Substitutions in a minibinder against an Acinetobacter KTSC protein

The starting design was a 92-residue minibinder that laid its first strand alongside a strand of its target, a KTSC domain-containing protein from Acinetobacter. All structures and binding outcomes here were computed, not measured.

Target sequence: MEKIMSLIDEMIENPNNIIMVGYLDESEDHPSRLDVGFDNGFEYQIEGVPRELYEKLEKSRQRSTFFTTEIYYQYKDKIKIIKPE

Starting binder sequence: HKSAKYRASWVLPEKGLSDKEIAEKIKSIAEGASKVIEDFGFTSITAEELEAMLRRVYKAKFRSYSKTKGGVNVRVELDKDNFTLDLELDLN

Co-folded model of the target and the binder:
Amino acid sequence: MEKIMSLIDEMIENPNNIIMVGYLDESEDHPSRLDVGFDNGFEYQIEGVPRELYEKLEKSRQRSTFFTTEIYYQYKDKIKIIKPE
Amino acid sequence: HKSAKYRASWVLPEKGLSDKEIAEKIKSIAEGASKVIEDFGFTSITAEELEAMLRRVYKAKFRSYSKTKGGVNVRVELDKDNFTLDLELDLN
Repeated sequence: MEKIMSLIDEMIENPNNIIMVGYLDESEDHPSRLDVGFDNGFEYQIEGVPRELYEKLEKSRQRSTFFTTEIYYQYKDKIKIIKPE
Repeated sequence: HKSAKYRASWVLPEKGLSDKEIAEKIKSIAEGASKVIEDFGFTSITAEELEAMLRRVYKAKFRSYSKTKGGVNVRVELDKDNFTLDLELDLN
């Protein structure tokens, strides 16, 4: 647990470490999901993020900064962390 | 009329990446997108096919390329800063 939290802090403090953003649209059968891939292989999956936030993130010149300031702290309790294998 | 829609993009740095680094990112996008396809129960388009589409767009510098097979629609786009992959899965 503490090791994972340390890795998260490092990912947040690195302004250029997001290399992939993905978005699954909400439907009747499933919630929306934002996927954020980092350069160390870890991925965040966050249900319930509005499409408007995904679109702003996707278009941002500084994706890591936008994610940290506009999404991470607001959705922190909903983040599912996917470890690289 | 129901569908599942997924969009993923990969950032291309301004300095560029080596051919090996680009290939690794293309493979990563293809594997990620194929997992979404499989999670919704489709088998019609594989990770290897997605990789081939991404390589074709990257090498030929196409703006976009799309394919529809077995209820899976895939669109790949290249601009100067991003690869983007769009999936639409027919759930009818």

Binder residues Lys5, Arg7 and Ser9 made backbone hydrogen bonds with the target's Asp25, Tyr23 and Val21, respectively. Binder Tyr6 lay across the target strand, while Phe40, from the binder's first helix, rested against the target's Leu24 and His30. Each variant was built on the working design, meaning the best one so far, and compared with it.

The first variant put arginine in place of Ser9, which touched the target's Val21 through its backbone. With this substitution, the binder was predicted to bind more strongly. Arg9 kept the backbone bond, packed against the target's Glu58 and formed a salt bridge with it, which probably outweighed the repulsion from target Arg63 nearby. Elsewhere, binder Ser3 and Val11 gained contacts, while Lys2 and Arg7 lost some. Arg9 was carried forward.

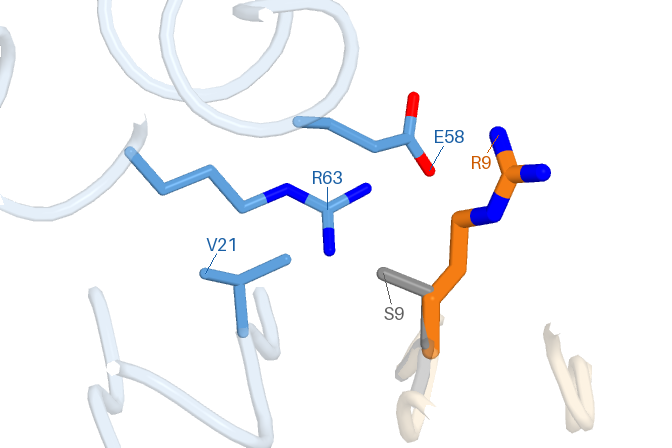
Arginine (orange) in place of binder Ser9 (gray), with target Val21, Glu58 and Arg63 in blue. Each close-up shows one of several predicted models, with close polar atoms joined by dashes; a bond that most other predictions lack is treated as absent in the text.

Next came lysine in place of that Arg9, the partner of the target's Glu58. Per the model, binding moved upward. Lys9 kept the backbone bond and still lay against Glu58, near target Arg63, though without a salt bridge in this structure. The contacts did not explain the gain. Lys9 became part of the working design.

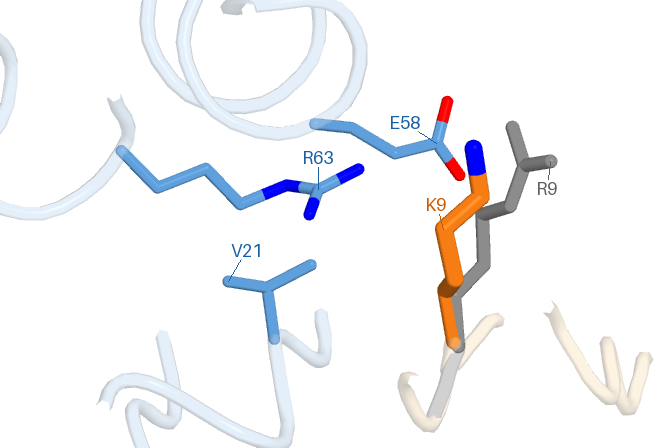
Lysine in place of binder Arg9, with target Val21, Glu58 and Arg63.

Phenylalanine was then tried in place of Ala8, a strand residue that only grazed the target's Val21 and Gly22. This made the predicted interaction far weaker. The binder could not be placed reliably on the target. A plausible reading is that the paired strands left too little room here for an aromatic ring, and Ala8 stayed.

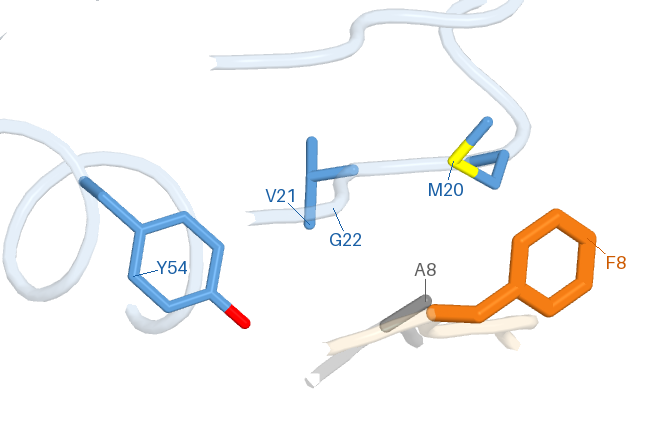
Phenylalanine in place of binder Ala8, overlaid on the earlier pose, with target Met20, Val21, Gly22 and Tyr54.

Another variant combined valine in place of Tyr6 with arginine in place of Lys35. Tyr6 had packed against the target's Gly22, Tyr23, Leu24 and Asp35, hydrogen bonding to the last, and Lys35, in the first helix, had a salt bridge to target Glu85. In sum, the prediction was a large setback. No trustworthy arrangement of the complex emerged. Losing the broad tyrosine contact seemed the likelier cause, but this pair could not separate the two effects.

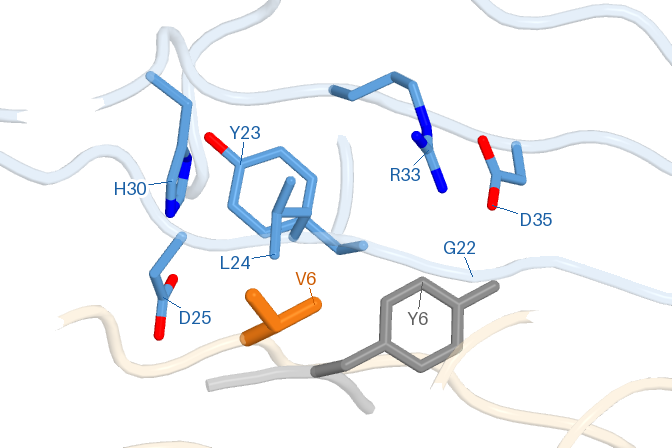
Valine in place of binder Tyr6, overlaid on the earlier pose, with target residues including Gly22, Tyr23, Leu24 and Asp35.

Alanine in place of Tyr6 changed the same strand position on its own. This variant was expected to bind far more weakly than the working design, and its placement was uncertain. Glycine has no side chain, so the target's Gly22 probably leaves a hollow that a ring can cover and a methyl group cannot.

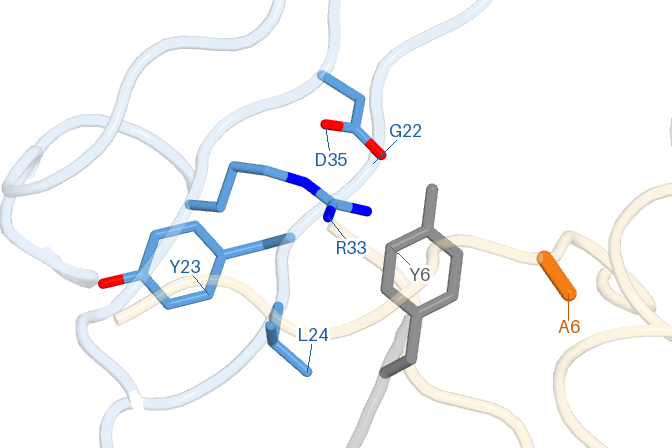
Alanine in place of binder Tyr6, overlaid on the earlier pose, with target Gly22, Tyr23, Leu24, Arg33 and Asp35.

Phenylalanine in place of Tyr6 came together with arginine in place of Lys2, a loop residue then salt-bridged to the target's Asp29. The pair was predicted to be highly detrimental to binding, and the model settled on no dependable pose. Phenylalanine keeps the ring but lacks the hydroxyl, so the hydrogen bond to target Asp35 may have mattered, although Arg2 could have shared the blame.

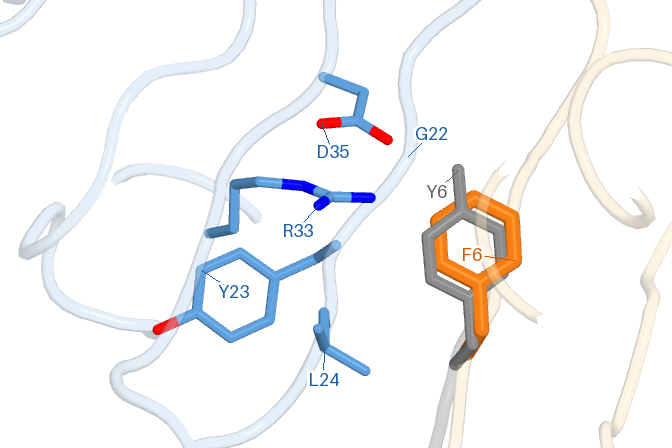
Phenylalanine in place of binder Tyr6, with target Gly22, Tyr23, Leu24, Arg33 and Asp35.

Glutamate in place of Lys9 reversed the charge beside the target's Glu58 and Arg63. Edited this way, the binder was predicted to bind much less strongly. Glu9 kept the backbone bond and gained a salt bridge with Arg63, but it also brought a negative charge close to Glu58. Taken with the serine, arginine and lysine results, this suggested that Glu58 was the more important charge to complement.

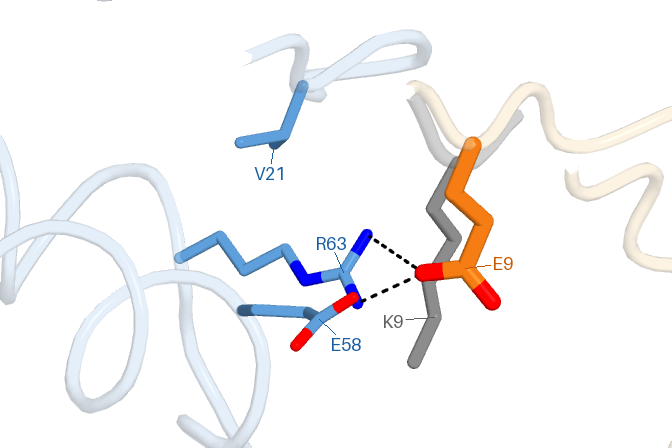
Glutamate in place of binder Lys9, with target Val21, Glu58 and Arg63.

Tyrosine went in place of Arg7, whose side chain reached from the strand to a target helix, lying against Tyr54 and forming a salt bridge with Glu58. Modelled binding moved sharply downward. Tyr7 preserved the backbone bond to target Tyr23 and the contact with Tyr54, but not the salt bridge. Removing a positive charge from this acidic neighborhood was the likely cost.

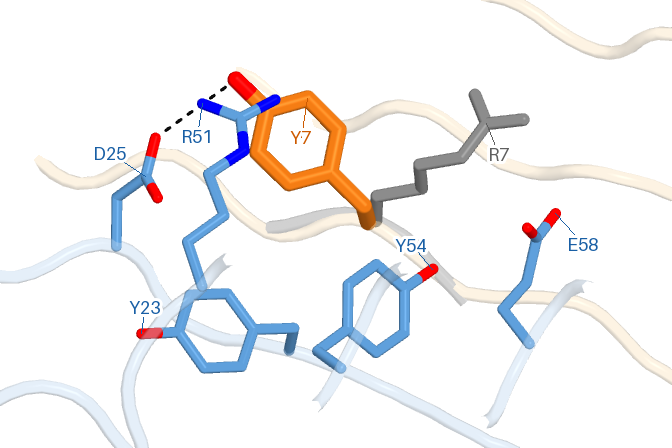
Tyrosine in place of binder Arg7, with target Tyr23, Asp25, Arg51, Tyr54 and Glu58.

In the binder's first helix, methionine was put in place of Phe40, which leaned on the target's Leu24 and His30. This made the computed interaction weaker. Met40 touched the same two residues, but a flexible chain may have fitted them less well than a flat ring. Elsewhere, binder Val11 lost its packing against target Ile19 and binder Glu88 neared target Glu58, although binder Lys5 gained a salt bridge.

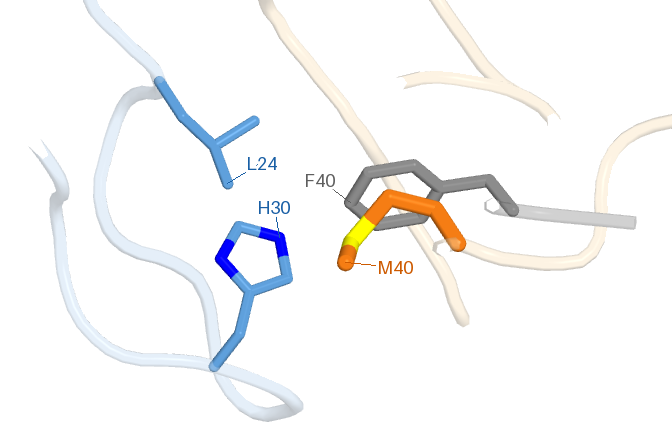
Methionine in place of binder Phe40, with target Leu24 and His30.

Asparagine in place of Arg7 gave a short, neutral side chain to the position that met the target's Tyr54 and Glu58. The predicted result was a major setback. Asn7 kept the backbone pairing and made a hydrogen bond to target Arg51, but no longer reached either earlier partner. As with tyrosine, a neutral contact apparently could not make up for the missing charge.

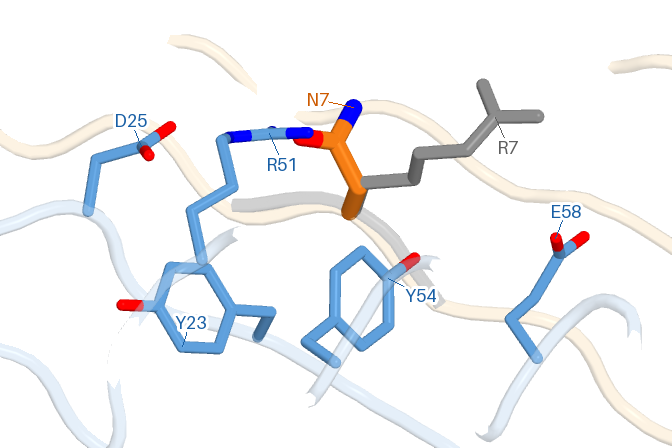
Asparagine in place of binder Arg7, with target Tyr23, Asp25, Arg51, Tyr54 and Glu58.

Two neighbors then changed together, with glutamate in place of Tyr6 and leucine in place of Arg7. The old side chains had covered the target strand around Gly22 and reached its Tyr54 and Glu58. The variant was expected to show far weaker binding than the working design. Its pose was too uncertain to read. An acid near target Asp35, the missing ring and the lost positive charge could all have contributed.

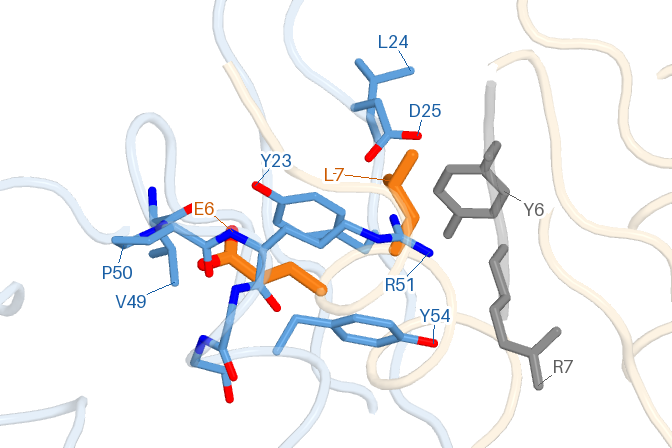
Glutamate and leucine in place of binder Tyr6 and Arg7, overlaid on the earlier pose, with target residues including Tyr23, Leu24, Arg51 and Tyr54.

Farther along the strand, tryptophan was tried in place of Val11, which met the target's Ile19 through both a backbone hydrogen bond and packing. The substitution was predicted to be detrimental to binding. Trp11 kept those contacts and spread onto target Met20, Val21, Glu58 and Arg63. Binder Lys5 and Arg7 gained polar contacts, but Tyr6 stopped packing against target Asp35, and binder Glu88 approached target Glu58. The bulky ring may have shifted the rest of the interface.

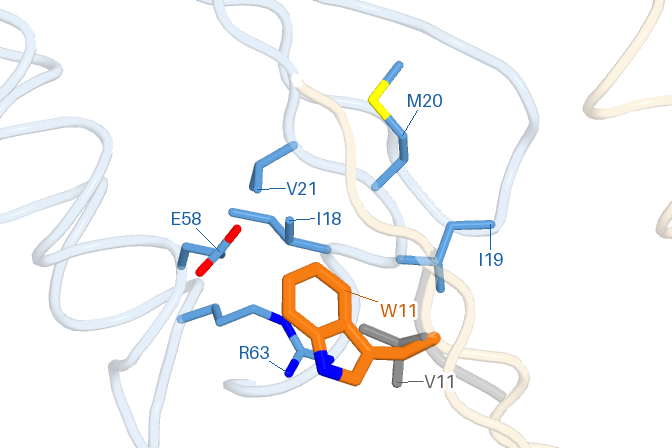
Tryptophan in place of binder Val11, with target Ile18, Ile19, Met20, Val21, Glu58 and Arg63.

Isoleucine in place of Val11 added a single carbon beside the target's Ile19. With it, the binder was predicted to bind less strongly. Ile11 held the backbone bond, but its side chain rested on target Arg63 instead of Ile19. Even this small extension perhaps spoiled a snug hydrophobic fit.

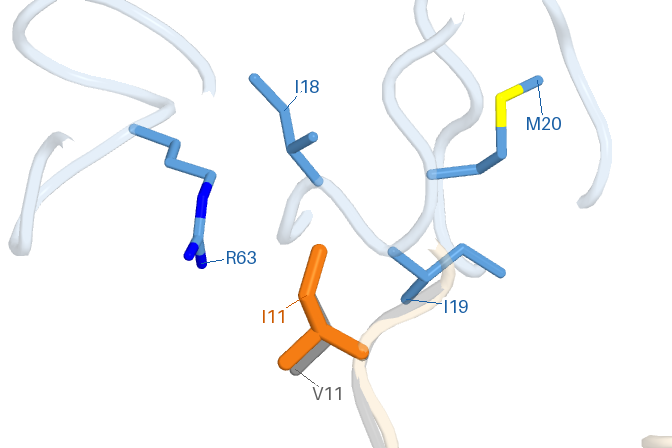
Isoleucine in place of binder Val11, with target Ile18, Ile19, Met20 and Arg63.

Leucine in place of Val11 moved the side chain's branch point outward at the same site. Per the model, binding went down. Leu11 retained both the bond and the packing with target Ile19 and also touched target Arg63. Lost Ile19 packing therefore could not explain all three larger residues. Each reached Arg63, which hinted that extra bulk in that direction was unhelpful.

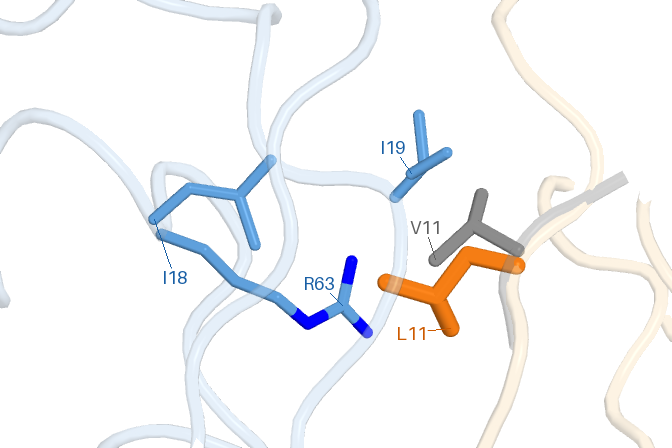
Leucine in place of binder Val11, with target Ile18, Ile19 and Arg63.

The next variant had lysine in place of Arg7 and lysine in place of Gly32. Arg7 had engaged the target's Tyr54 and Glu58, whereas Gly32, in the first helix, had no consistent target contact. Together they made the predicted interaction stronger. Lys7 kept only the backbone bond to target Tyr23, though it preserved the positive charge. Lys32 formed salt bridges with the target's Asp35 and Glu43, despite lying near target Arg33. Those bridges were a plausible source of the gain, but neither substitution was tested alone. Both entered the working design.

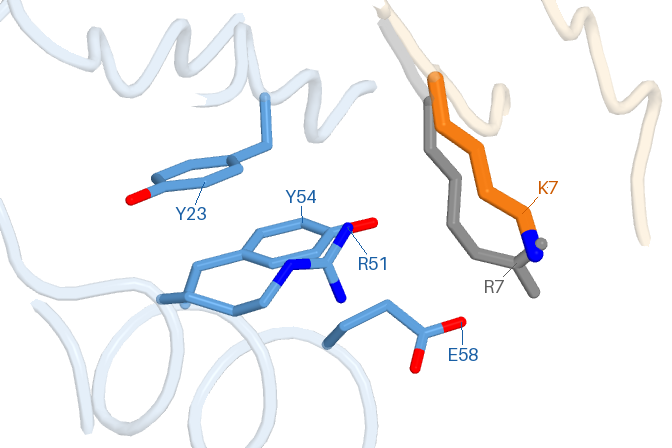
Lysine in place of binder Arg7, with target Tyr23, Arg51, Tyr54 and Glu58.

Asparagine was then put in place of Lys5, a strand residue that lay against the target's Asp25 and paired with its backbone. The computed outcome was a large setback. Asn5 kept both contacts and even added a hydrogen bond to Asp25, so the contacts alone did not account for the result. Lysine's longer-range attraction to this acidic target loop may have been worth more.

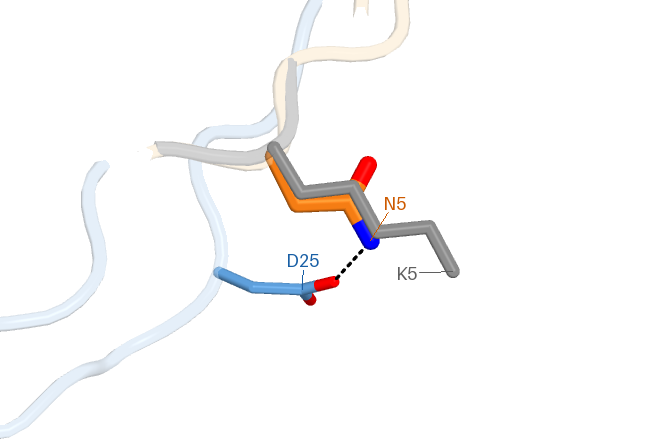
Asparagine in place of binder Lys5, with target Asp25.

Alanine in place of Val11 was paired with isoleucine in place of Phe40, altering the residues that met the target's Ile19 and its Leu24 and His30, respectively. This variant was expected to bind more weakly than the working design. Ala11 retained its contacts with Ile19, but Ile40 reached only Leu24. Binder Ser3 also lost its hydrogen bond to His30, while binder Asp39 gained a salt bridge to target Arg33. Loosening around His30 was a possible cause, though the smaller Ala11 could have contributed.

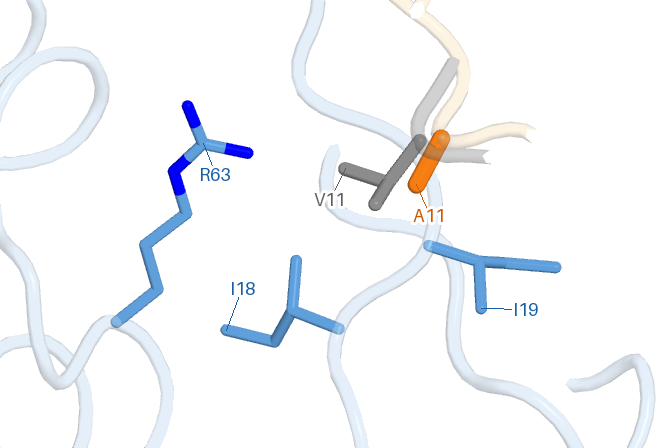
Alanine in place of binder Val11, with target Ile18, Ile19 and Arg63.

Arginine was tried alone in place of Lys35, a helix residue that by then had no lasting contact with the target. The substitution was predicted to be about neutral for binding. Arg35 found no regular partner either, which probably explained the lack of effect, and Lys35 stayed. This also pointed toward Val6 as the trouble in the earlier pair, although the working design had changed since.

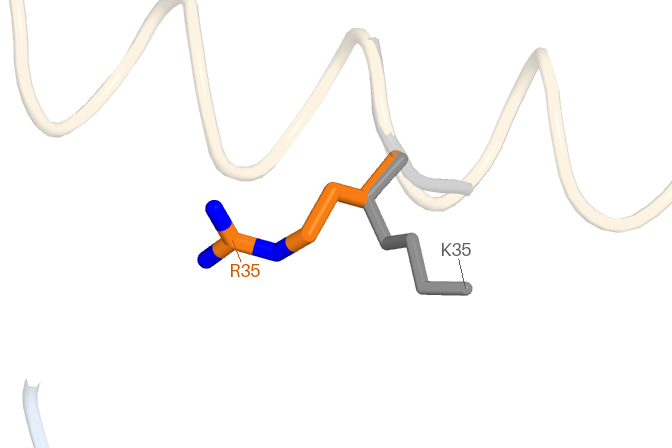
Arginine in place of binder Lys35, with no target residue near enough to be drawn.

The best design overall carried lysines in place of Arg7, Ser9 and Gly32. Its predicted binding was far better than that of the starting design, and its interface was modelled with confidence.

Final binder sequence: HKSAKYKAKWVLPEKGLSDKEIAEKIKSIAEKASKVIEDFGFTSITAEELEAMLRRVYKAKFRSYSKTKGGVNVRVELDKDNFTLDLELDLN

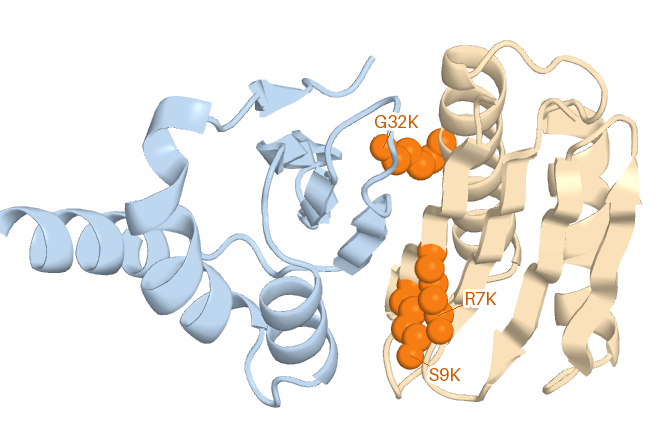
The whole final complex, with the target pale blue, the binder pale orange and the side chains that differ from the start as orange spheres.

Against this target, the predictions favored a binder strand whose positions 5, 7, 9 and 11 paired with the backbone of target Asp25, Tyr23, Val21 and Ile19. Along that strand they favored positive side chains at 5, 7 and 9, near the target's Asp25 and Glu58, with lysine ahead of arginine at 9. They also favored tyrosine at 6, covering target Gly22 and bonding to Asp35, a small alanine at 8 and a compact valine at 11. From the helix, they preferred phenylalanine at 40 against target Leu24 and His30, and lysine at 32 facing target Asp35 and Glu43, though that lysine was only tested alongside Lys7.

The changes to avoid, by the same predictions, were replacing Tyr6, adding bulk at 8 or 11, removing the positive charge at 5 or 7, placing an acid at 9 and giving up the ring at 40. Added contacts were a poor guide on their own, since several variants gained them and still lost predicted binding.